# Nanobody design against Cas2

The target is the CRISPR-associated endoribonuclease Cas2 from Methanosarcina acetivorans.

Target sequence: MYVVIVYDVGVERVNKVRSFLREYMNWVQNSVFEGELTKAEFLKIKSRLKELIQESSDHIIFYSSRDRKYLGIEDLGTPKADTSNII

Starting nanobody, numbered sequentially along the chain: QVQLVESGGGVVQPGRSLRLSCAASGFTGPTLLMGWYRQAPGKQRELVASILEILDIINYADSVKGRFTISRDNSKNTMYLQMNSLKPEDTAVYYCAKLVEISDDRGRFYWGQGTQVTVSS

Modelled complex:
């Protein structure tokens, strides 16, 4: 299955998330990974990422499908809405 | 100073349409993702539609496929959500969001203040 992972993870955890994702997936850009995964690998990745992040402050988006045209969307963590627009 | 400003919300009857706009300003890093989220009372905020810039991928939540269309005008730094065939369950505060690179190894979500959409008879 084709998977894209996009994330907003705090600086304290982001290096660990990136190092983990590099074991399974291709780096596209900072905070963006992609790759062909088995369903077992994808489930393992979701489970491990849940352990690595702080769900109250981090946010991950998973795009997945059998081909690239029609990706499903899943979220992990909490989208922050309150202070992100302040300079 | 980054800013996202939504507009276009309102009260409409079922079956009608609305077009939401999100004007962006002050962003200096590359945009990784832009999208629309919504939050109904008592529910979690959910992703409705997104444009993943680097891979040129557009996605929709199943509940809005075929009815909503996300688009953008880069010359105006503006994103849109065309909402057709609106239903009472689409009632929510709609937020635009951008994921922007803020460092060599981080992205950060930025959010607008939200615009209310109410669909009722």
């Amino acid at each position: 299955m084709y998977v894209v992972i996009v994330y907003d993870v705090g600086v304290e955890r982001v290096n660990k998330v990136r190092s983990f994702l590099r074991e399974y997936m291709n780096w596209v850009q900072n905070s963006v990974f992609e790759g062909e995964l088995t369903k077992a690998e994808f489930l393992k990745i979701k489970s491990r990422l849940k352990e690595l992040i702080q769900e109250s402050s981090d946010h991950i988006i998973f795009y997945s499908s059998r081909d690239r045209k029609y990706l499903g969307i899943e979220d992990l963590g909490t989208p922050k809405a309150d202070t992100s627009n302040i300079i | 100073q980054v800013q996202l400003v939504e507009s276009g919300g309102g009260v409409v009857q079922p079956g009608r349409s609305l077009r939401l706009s999100c004007a962006a300003s002050g962003f200096t890093g590359p945009t990784l993702l832009m999208g629309w989220y919504r939050q109904a009372p008592g529910k979690q905020r959910e992703l409705v539609a997104s444009i993943l810039e680097i891979l040129d991928i557009i996605n929709y939540a199943d509940s809005v496929k075929g009815r909503f269309t996300i688009s953008r005008d880069n010359s105006k730094n503006t994103m849109y959500l065309q909402m057709n065939s609106l239903k009472p369950e689409d009632t929510a505060v709609y937020y635009c969001a951008k994921l922007v690179e803020i460092s060599d190894d981080r992205g950060r979500f930025y959010w607008g203040q939200g615009t209310q959409v109410t669909v009722s008879s």

Every structure and every effect on binding described here is a computed prediction, not a measurement.

1. Does L33W, in CDR1, reduce the binder's affinity for the target? No, predicted affinity rises, and this mutant becomes the running best. Leucine rests against the target's I61 and Y63. Tryptophan keeps both, reaches V6 and forms a hydrogen bond with Y63. In this setting its broad ring may cover the hydrophobic strand surface better, although some contacts nearby are lost.

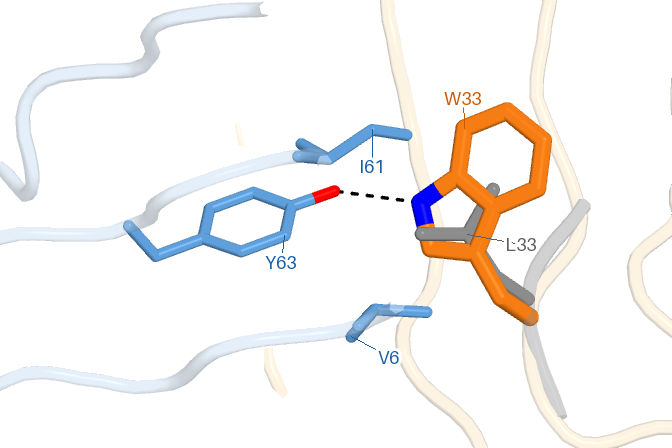
L33W beside target V6, I61 and Y63, with the old side chain gray, the new one orange and target residues blue. Only one of the repeated predictions is pictured each time, with dashes for its possible hydrogen bonds; the discussion ignores those that don't recur across predictions.

2. Should we expect L99M+E101L+R108H, all in CDR3, to boost binding? No, expect a decline, so the running best stays. M99 extends from target V6 to Y7 and D8, and H108 gains a hydrogen bond to D8, but L101 cannot make glutamate's hydrogen bond to target N30. The pose also shifts, and the binder loses contacts with target L71 and I73, which may outweigh the local gains.

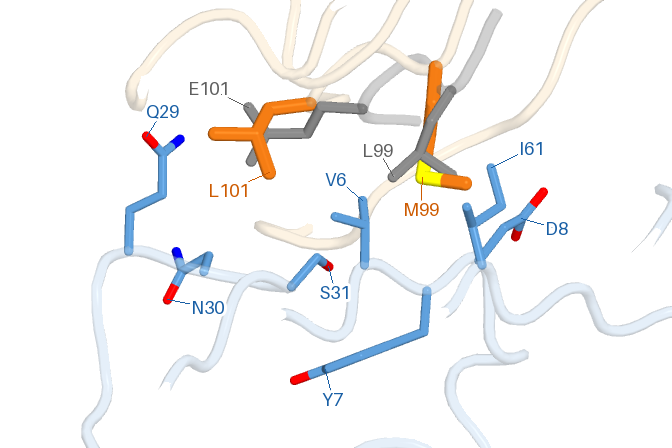
L99M and E101L among target V6, Y7, D8 and N30.

3. Is W33L+I54V+G107S predicted to strengthen or weaken binding? Neither: predicted binding stays about the same, and the mutant is set aside. L33 gives up target V6 and the hydrogen bond to Y63, and V54 in CDR2 loses target V28. In CDR3, S107 adds a side-chain hydrogen bond to target S31 alongside the backbone one, so gains and losses may cancel.

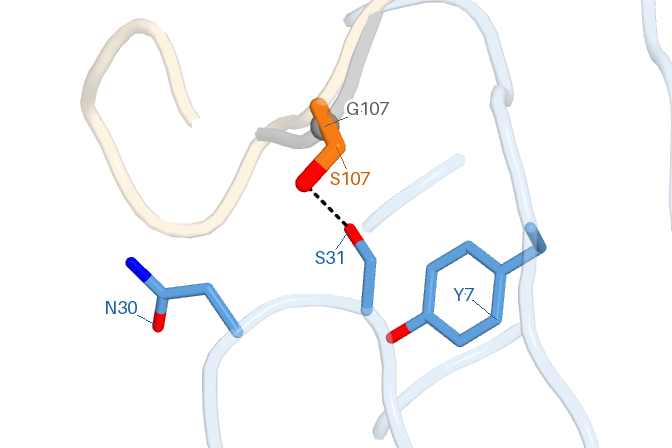
G107S with target Y7, N30 and S31.

4. Would you expect I54V alone to help the binder engage? No, modelled engagement seems unaffected, and the running best stands. Isoleucine lies against target V28 and Q29, while valine, a carbon shorter, holds only V28 here. That extra carbon appears to matter little.

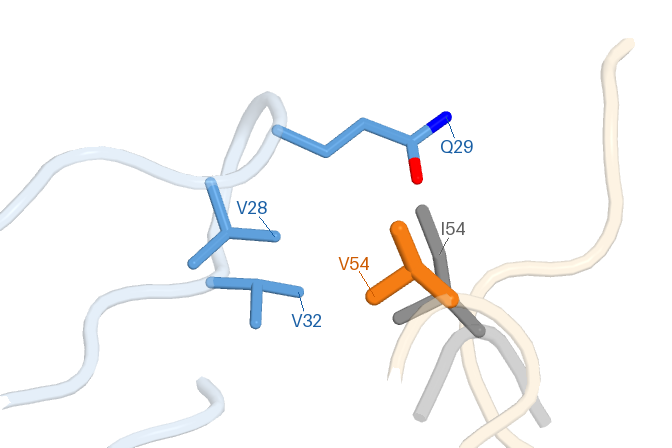
I54V with target V28, Q29 and V32.

5. Does D56G+G107S reduce affinity? Yes, predicted affinity falls, and the pair is dropped. Position 56 in CDR2 has no lasting target contact as either residue, and S107 again adds a hydrogen bond to target S31. Next door, binder R106 loses its hold on target G10 and the V9 backbone, but the contacts do not settle which replacement causes the decline.

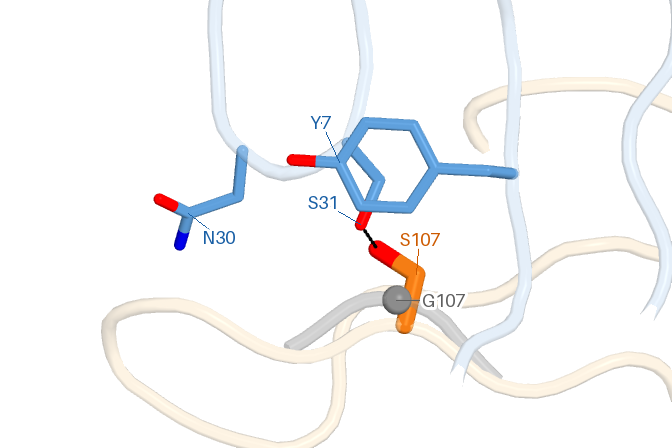
G107S near target Y7, N30 and S31.

6. Should we expect a boost from L52F+I102L+D105G? No, expect a steep decline, and none of it is kept. In the running best, L52 of CDR2 sits against target V4 and V6, while in CDR3 I102 has no stable partner and D105 only grazes target R18 and N30. Phenylalanine might crowd the valines, but the mutant cannot be placed reliably, so this is conjecture.

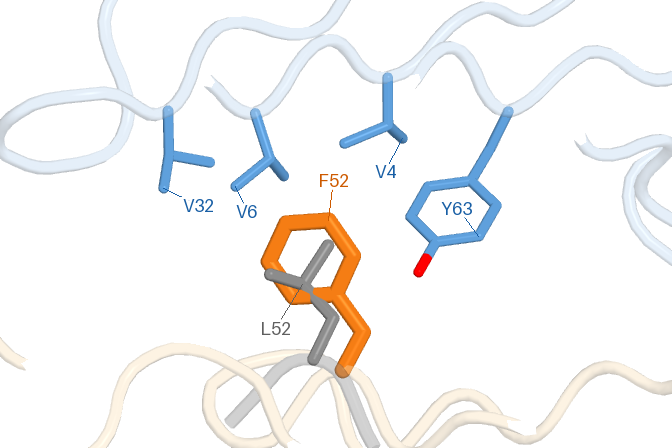
L52F with target V4, V6, V32 and Y63.

7. Is N59F+R106E+G107S predicted to strengthen or weaken binding? Neither, as the prediction hardly moves and the running best remains. In CDR2, F59 trades asparagine's hydrogen bond to the target's L71 backbone for packing against L71, while keeping Y63 and I73. E106 loses arginine's salt bridge to target D8 and its bond to the V9 backbone, and S107 bonds to target S31 by side chain instead of backbone. Hydrophobic packing at 59 may offset a cost of the charge reversal.

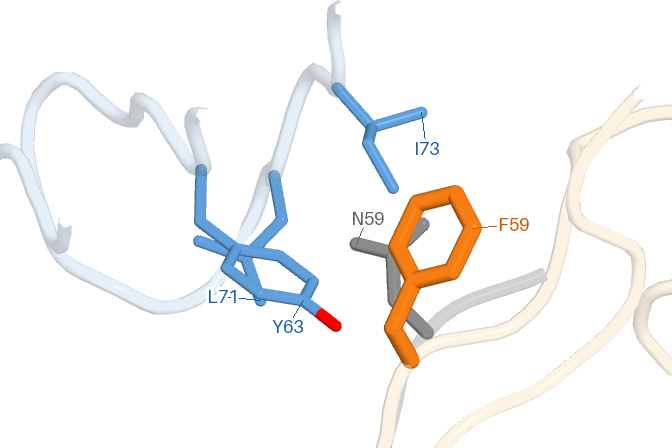
N59F with target Y63, L71 and I73.

8. Would you expect W33I+E101Q+G107A to help engagement? No, it is predicted to hinder it severely, and is discarded. The binder's W33, E101 and G107 hydrogen-bond to target Y63, N30 and S31 respectively, so the replacements could disturb CDR1 and CDR3 together. With no trustworthy pose for the mutant, none can be singled out.

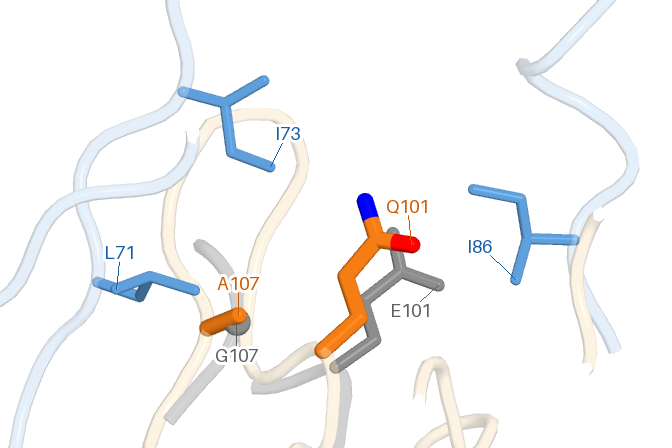
G107A and E101Q, with the old binder laid onto the new pose and target L71, I73 and I86 drawn.

9. Does W33M+L52T reduce affinity? Yes, computed affinity drops sharply, and the running best is unchanged. The binder's W33 and L52 together cover target V4, V6, I61 and Y63. Flexible methionine and small, polar threonine plausibly suit that greasy patch less well, though the new pose is too uncertain to show it.

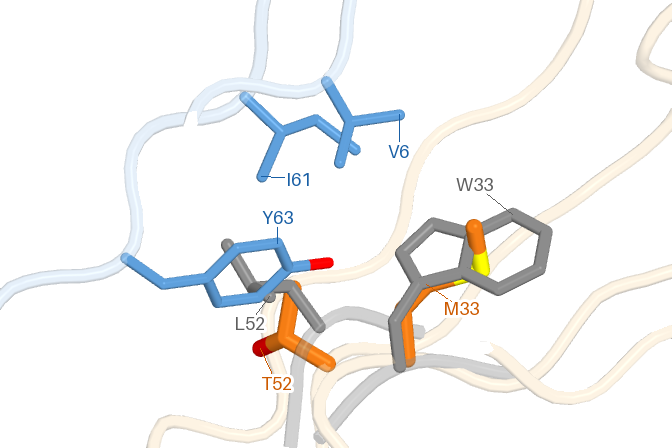
W33M and L52T near target V6, I61 and Y63, with the old binder laid onto the new pose.

10. Should we expect I54V+D56G+D105L to boost binding? Yes, a slight boost is predicted, and all three replacements enter the running best. V54 retains target V28 and Q29, and G56 still has no steady partner. Like the aspartate before it, L105 only brushes target R18 and N30, now along with V14 and N15 on the helix. Such faint changes do not clearly explain the gain.

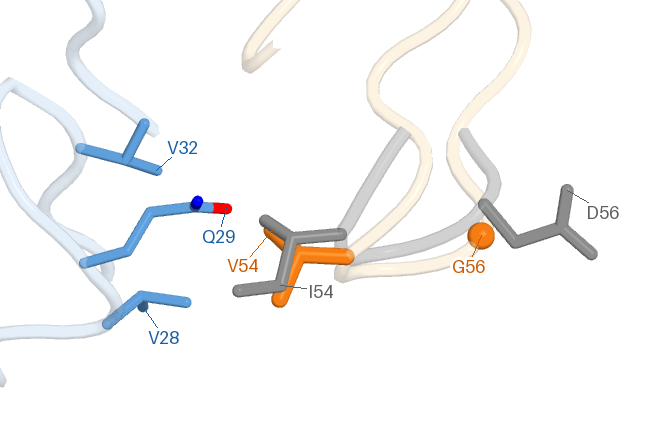
I54V and D56G with target V28, Q29 and V32.

11. Is S50M+N59M+G107Y predicted to strengthen or weaken binding? It is predicted to weaken it greatly, so we leave it behind. In CDR2, S50 hydrogen-bonds to target Y63 and N59 to the L71 backbone, roles that methionine fills poorly. Tyrosine also brings bulk where G107 lies close to target S31. Lost bonds or crowding could be responsible, but there is no dependable pose to check.

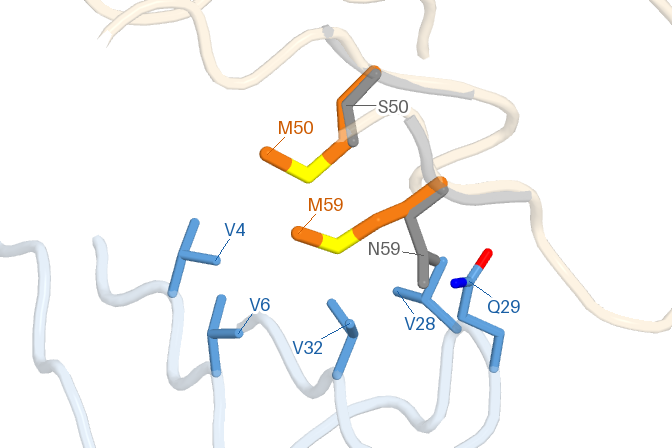
N59M and S50M, with the old binder laid onto the new pose and target V4, V6, V28, Q29 and V32 drawn.

12. Would you expect E101D+D104S+L105D, in CDR3, to help engagement? No, predicted engagement is much the same, and the running best holds. D101 keeps glutamate's hydrogen bond to target N30, whereas S104 loses the backbone bond to that residue. D105 forms a salt bridge with target R18, which leucine only skims, so the changes may balance.

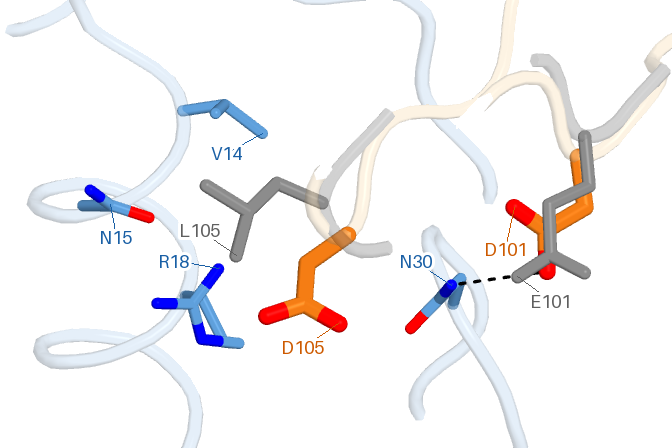
L105D and E101D with target V14, N15, R18 and N30.

13. Does W33L+E101L+F109L reduce affinity? Yes, predicted affinity falls a long way, and the mutant is rejected. F109 of CDR3 lies against target D8, H59 and I61, and W33 covers the neighboring V6, I61 and Y63. Leucines remove both rings, along with the group by which E101 bonds to target N30. The combined loss may be too much, though the mutant's placement is unresolved.

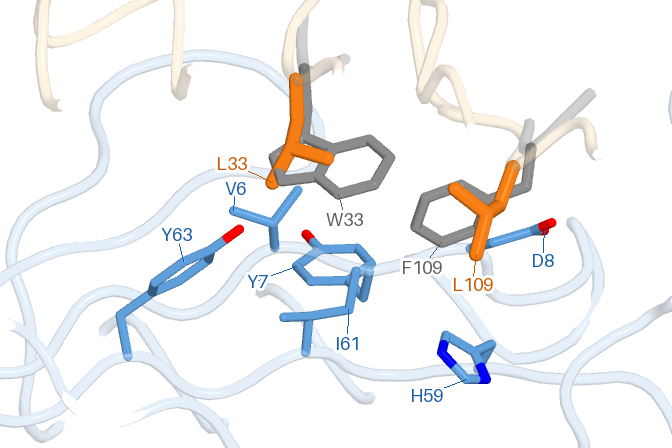
F109L and W33L with target V6, D8, H59, I61 and Y63.

14. Should we expect a boost from W33L+V54I+L105D? No, expect weaker binding, so these reversions are not adopted. L33 keeps only its packing against target Y63, I54 meets target V28 and Q29 as valine does, and D105 gains hydrogen bonds to target R18 and N30. Meanwhile binder D104 loses its backbone bond to target N30, and binder R106 its salt bridge to D8. The cost may be spread over CDR1 and CDR3.

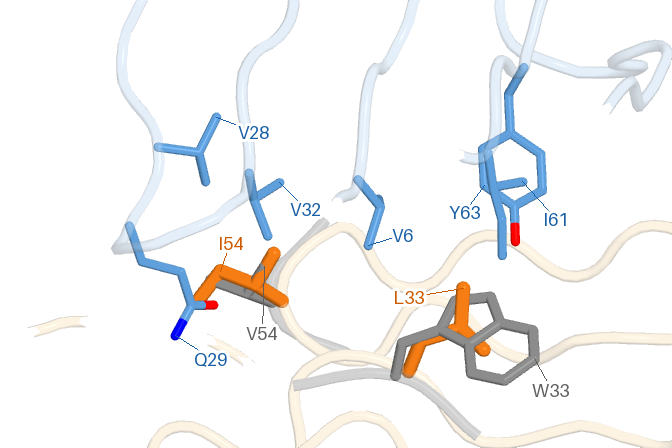
W33L and V54I with target V6, V28, Q29, I61 and Y63.

15. Is N59L predicted to strengthen or weaken binding? It is predicted to weaken it, and the running best keeps asparagine. Leucine still meets target Y63 and L71, but loses I73 and the hydrogen bond to the L71 backbone. F59 in mutant 7 also lacks that bond yet retains target I73, which hints that the lost packing matters.

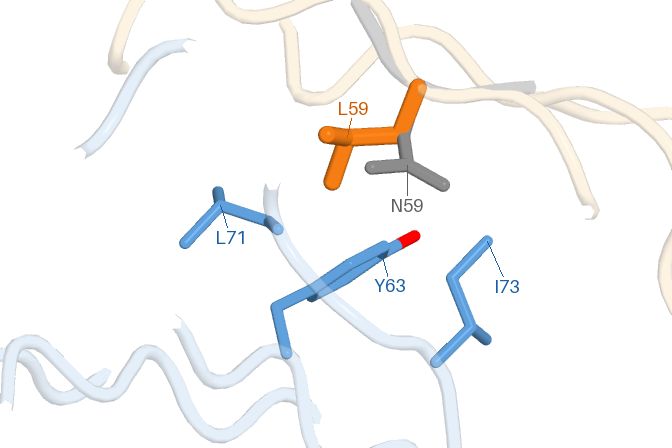
N59L with target Y63, L71 and I73.

16. Would you expect D104S+G107S to help engagement? Yes, it is predicted to help a little, and both serines are carried forward. S104 loses the backbone bond to target N30, and S107 bonds to target S31 through its hydroxyl where glycine uses its backbone. Since G107S also appears in neutral and poorer mutants, that bond alone does not explain the gain.

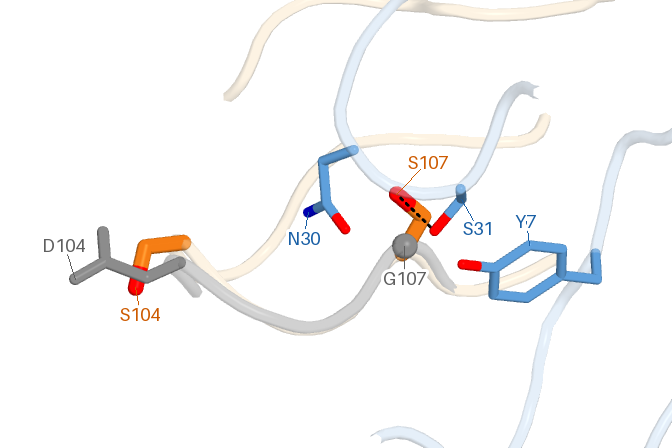
G107S and D104S with target Y7, N30 and S31.

17. Does W33L+N59V+E101N reduce affinity? No, predicted affinity edges up, making this the running best. L33 loses target I61 and the hydrogen bond to Y63, and N101 scarcely reaches target N30. V59 gives up the bond to the target's L71 backbone but, unlike L59, holds I73 as well as Y63 and L71. New packing of framework Y37 against target H59 and P79, and of binder L52 against Y63, may compensate for the losses.

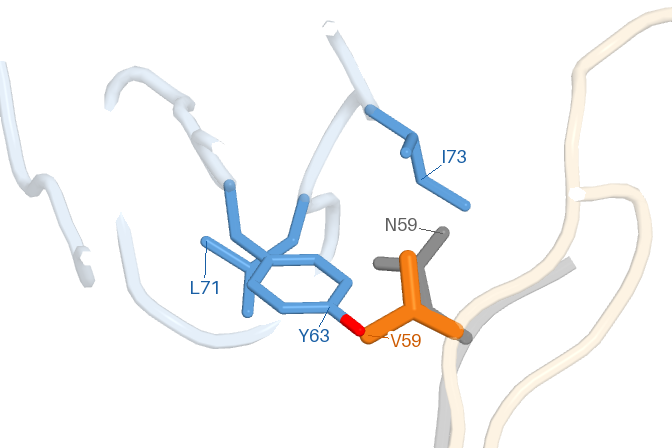
N59V with target Y63, L71 and I73.

18. Should we expect F109K to boost binding? No, expect a large decline, so phenylalanine stays. Lysine preserves the backbone bond and packing at target D8 and even hydrogen-bonds to H59, but the ring's packing against H59 and I61 is gone. Binder R106 also loses its salt bridge to target D8. A charged, flexible chain seems a poor substitute for an aromatic face here.

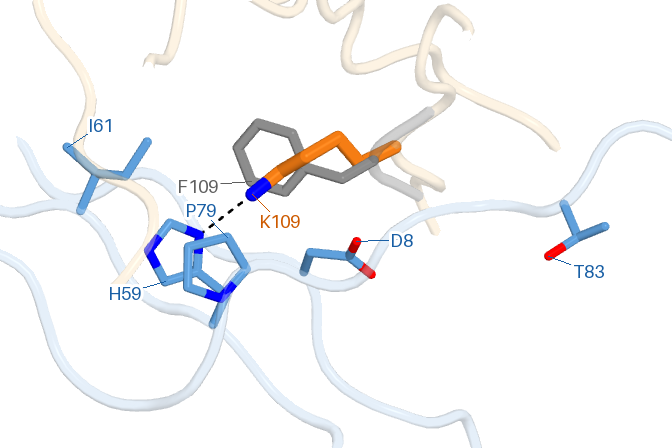
F109K with target D8, H59, I61, P79 and T83.

19. Is L32V, in CDR1, predicted to strengthen or weaken binding? It is predicted to strengthen it, and the replacement is kept. Leucine leans on target Q29, whereas valine only grazes the target's V6, Q29, N30 and V32. Binder S103 regains a backbone hydrogen bond to target N30, so the smaller side chain may let CDR3 settle. Its own contacts do not explain the gain.

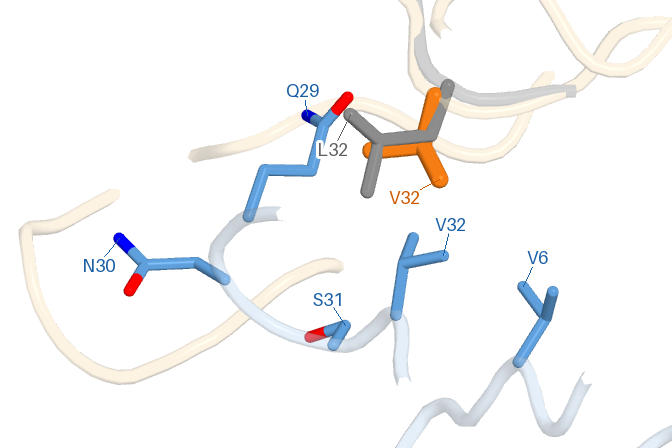
L32V with target V6, Q29, N30, S31 and V32.

Mutant 19 is the best design overall, carrying L32V+I54V+D56G+N59V+E101N+D104S+D105L+G107S. It is predicted to bind far better than the starting nanobody, with moderate confidence in the modelled interface.

Final sequence: QVQLVESGGGVVQPGRSLRLSCAASGFTGPTVLMGWYRQAPGKQRELVASILEVLGIIVYADSVKGRFTISRDNSKNTMYLQMNSLKPEDTAVYYCAKLVNISSLRSRFYWGQGTQVTVSS

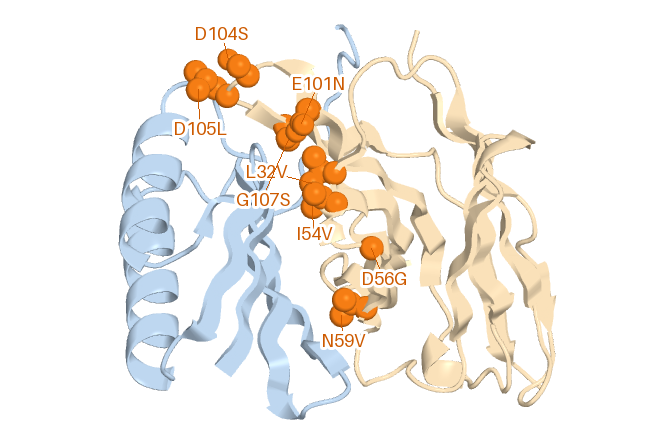
The final complex, with the target pale blue, the binder pale orange and side chains that differ from the start as orange spheres.

What, then, does this target want from a binder? The predictions favor hydrophobic cover for its strands. The clearest case is an aromatic ring at binder position 109, against target H59 and I61. The binder's L33, L47, L52 and L55 extend that cover across target V4, I61, Y63 and I73, while the small, polar S50 bonds to Y63. Tryptophan at 33 helps the starting design but is dispensable in a later combination. Valine is favored over leucine at 32, either valine or isoleucine serves at 54, and position 59 seems to need a side chain that keeps target I73 in reach.

Along the target's loops, the predictions favor polar partners in CDR3: serines at 103, 104 and 107 bonding to target N30 and S31 by backbone or hydroxyl, and arginines at 106 and 108 pairing with target D8 and D82, though R106 can be lost in one neutral combination. Framework Y37, R45 and W111 gather around target P79.

The predictions argue directly against lysine at 109 and leucine at 59. They also disfavor combinations that replace L52, put bulky residues at 50 and 107, or strip the rings from 33 and 109 together, as well as W33I+E101Q+G107A, although individual blame there remains uncertain. An added hydrogen bond or salt bridge is not in itself a sign of better predicted binding.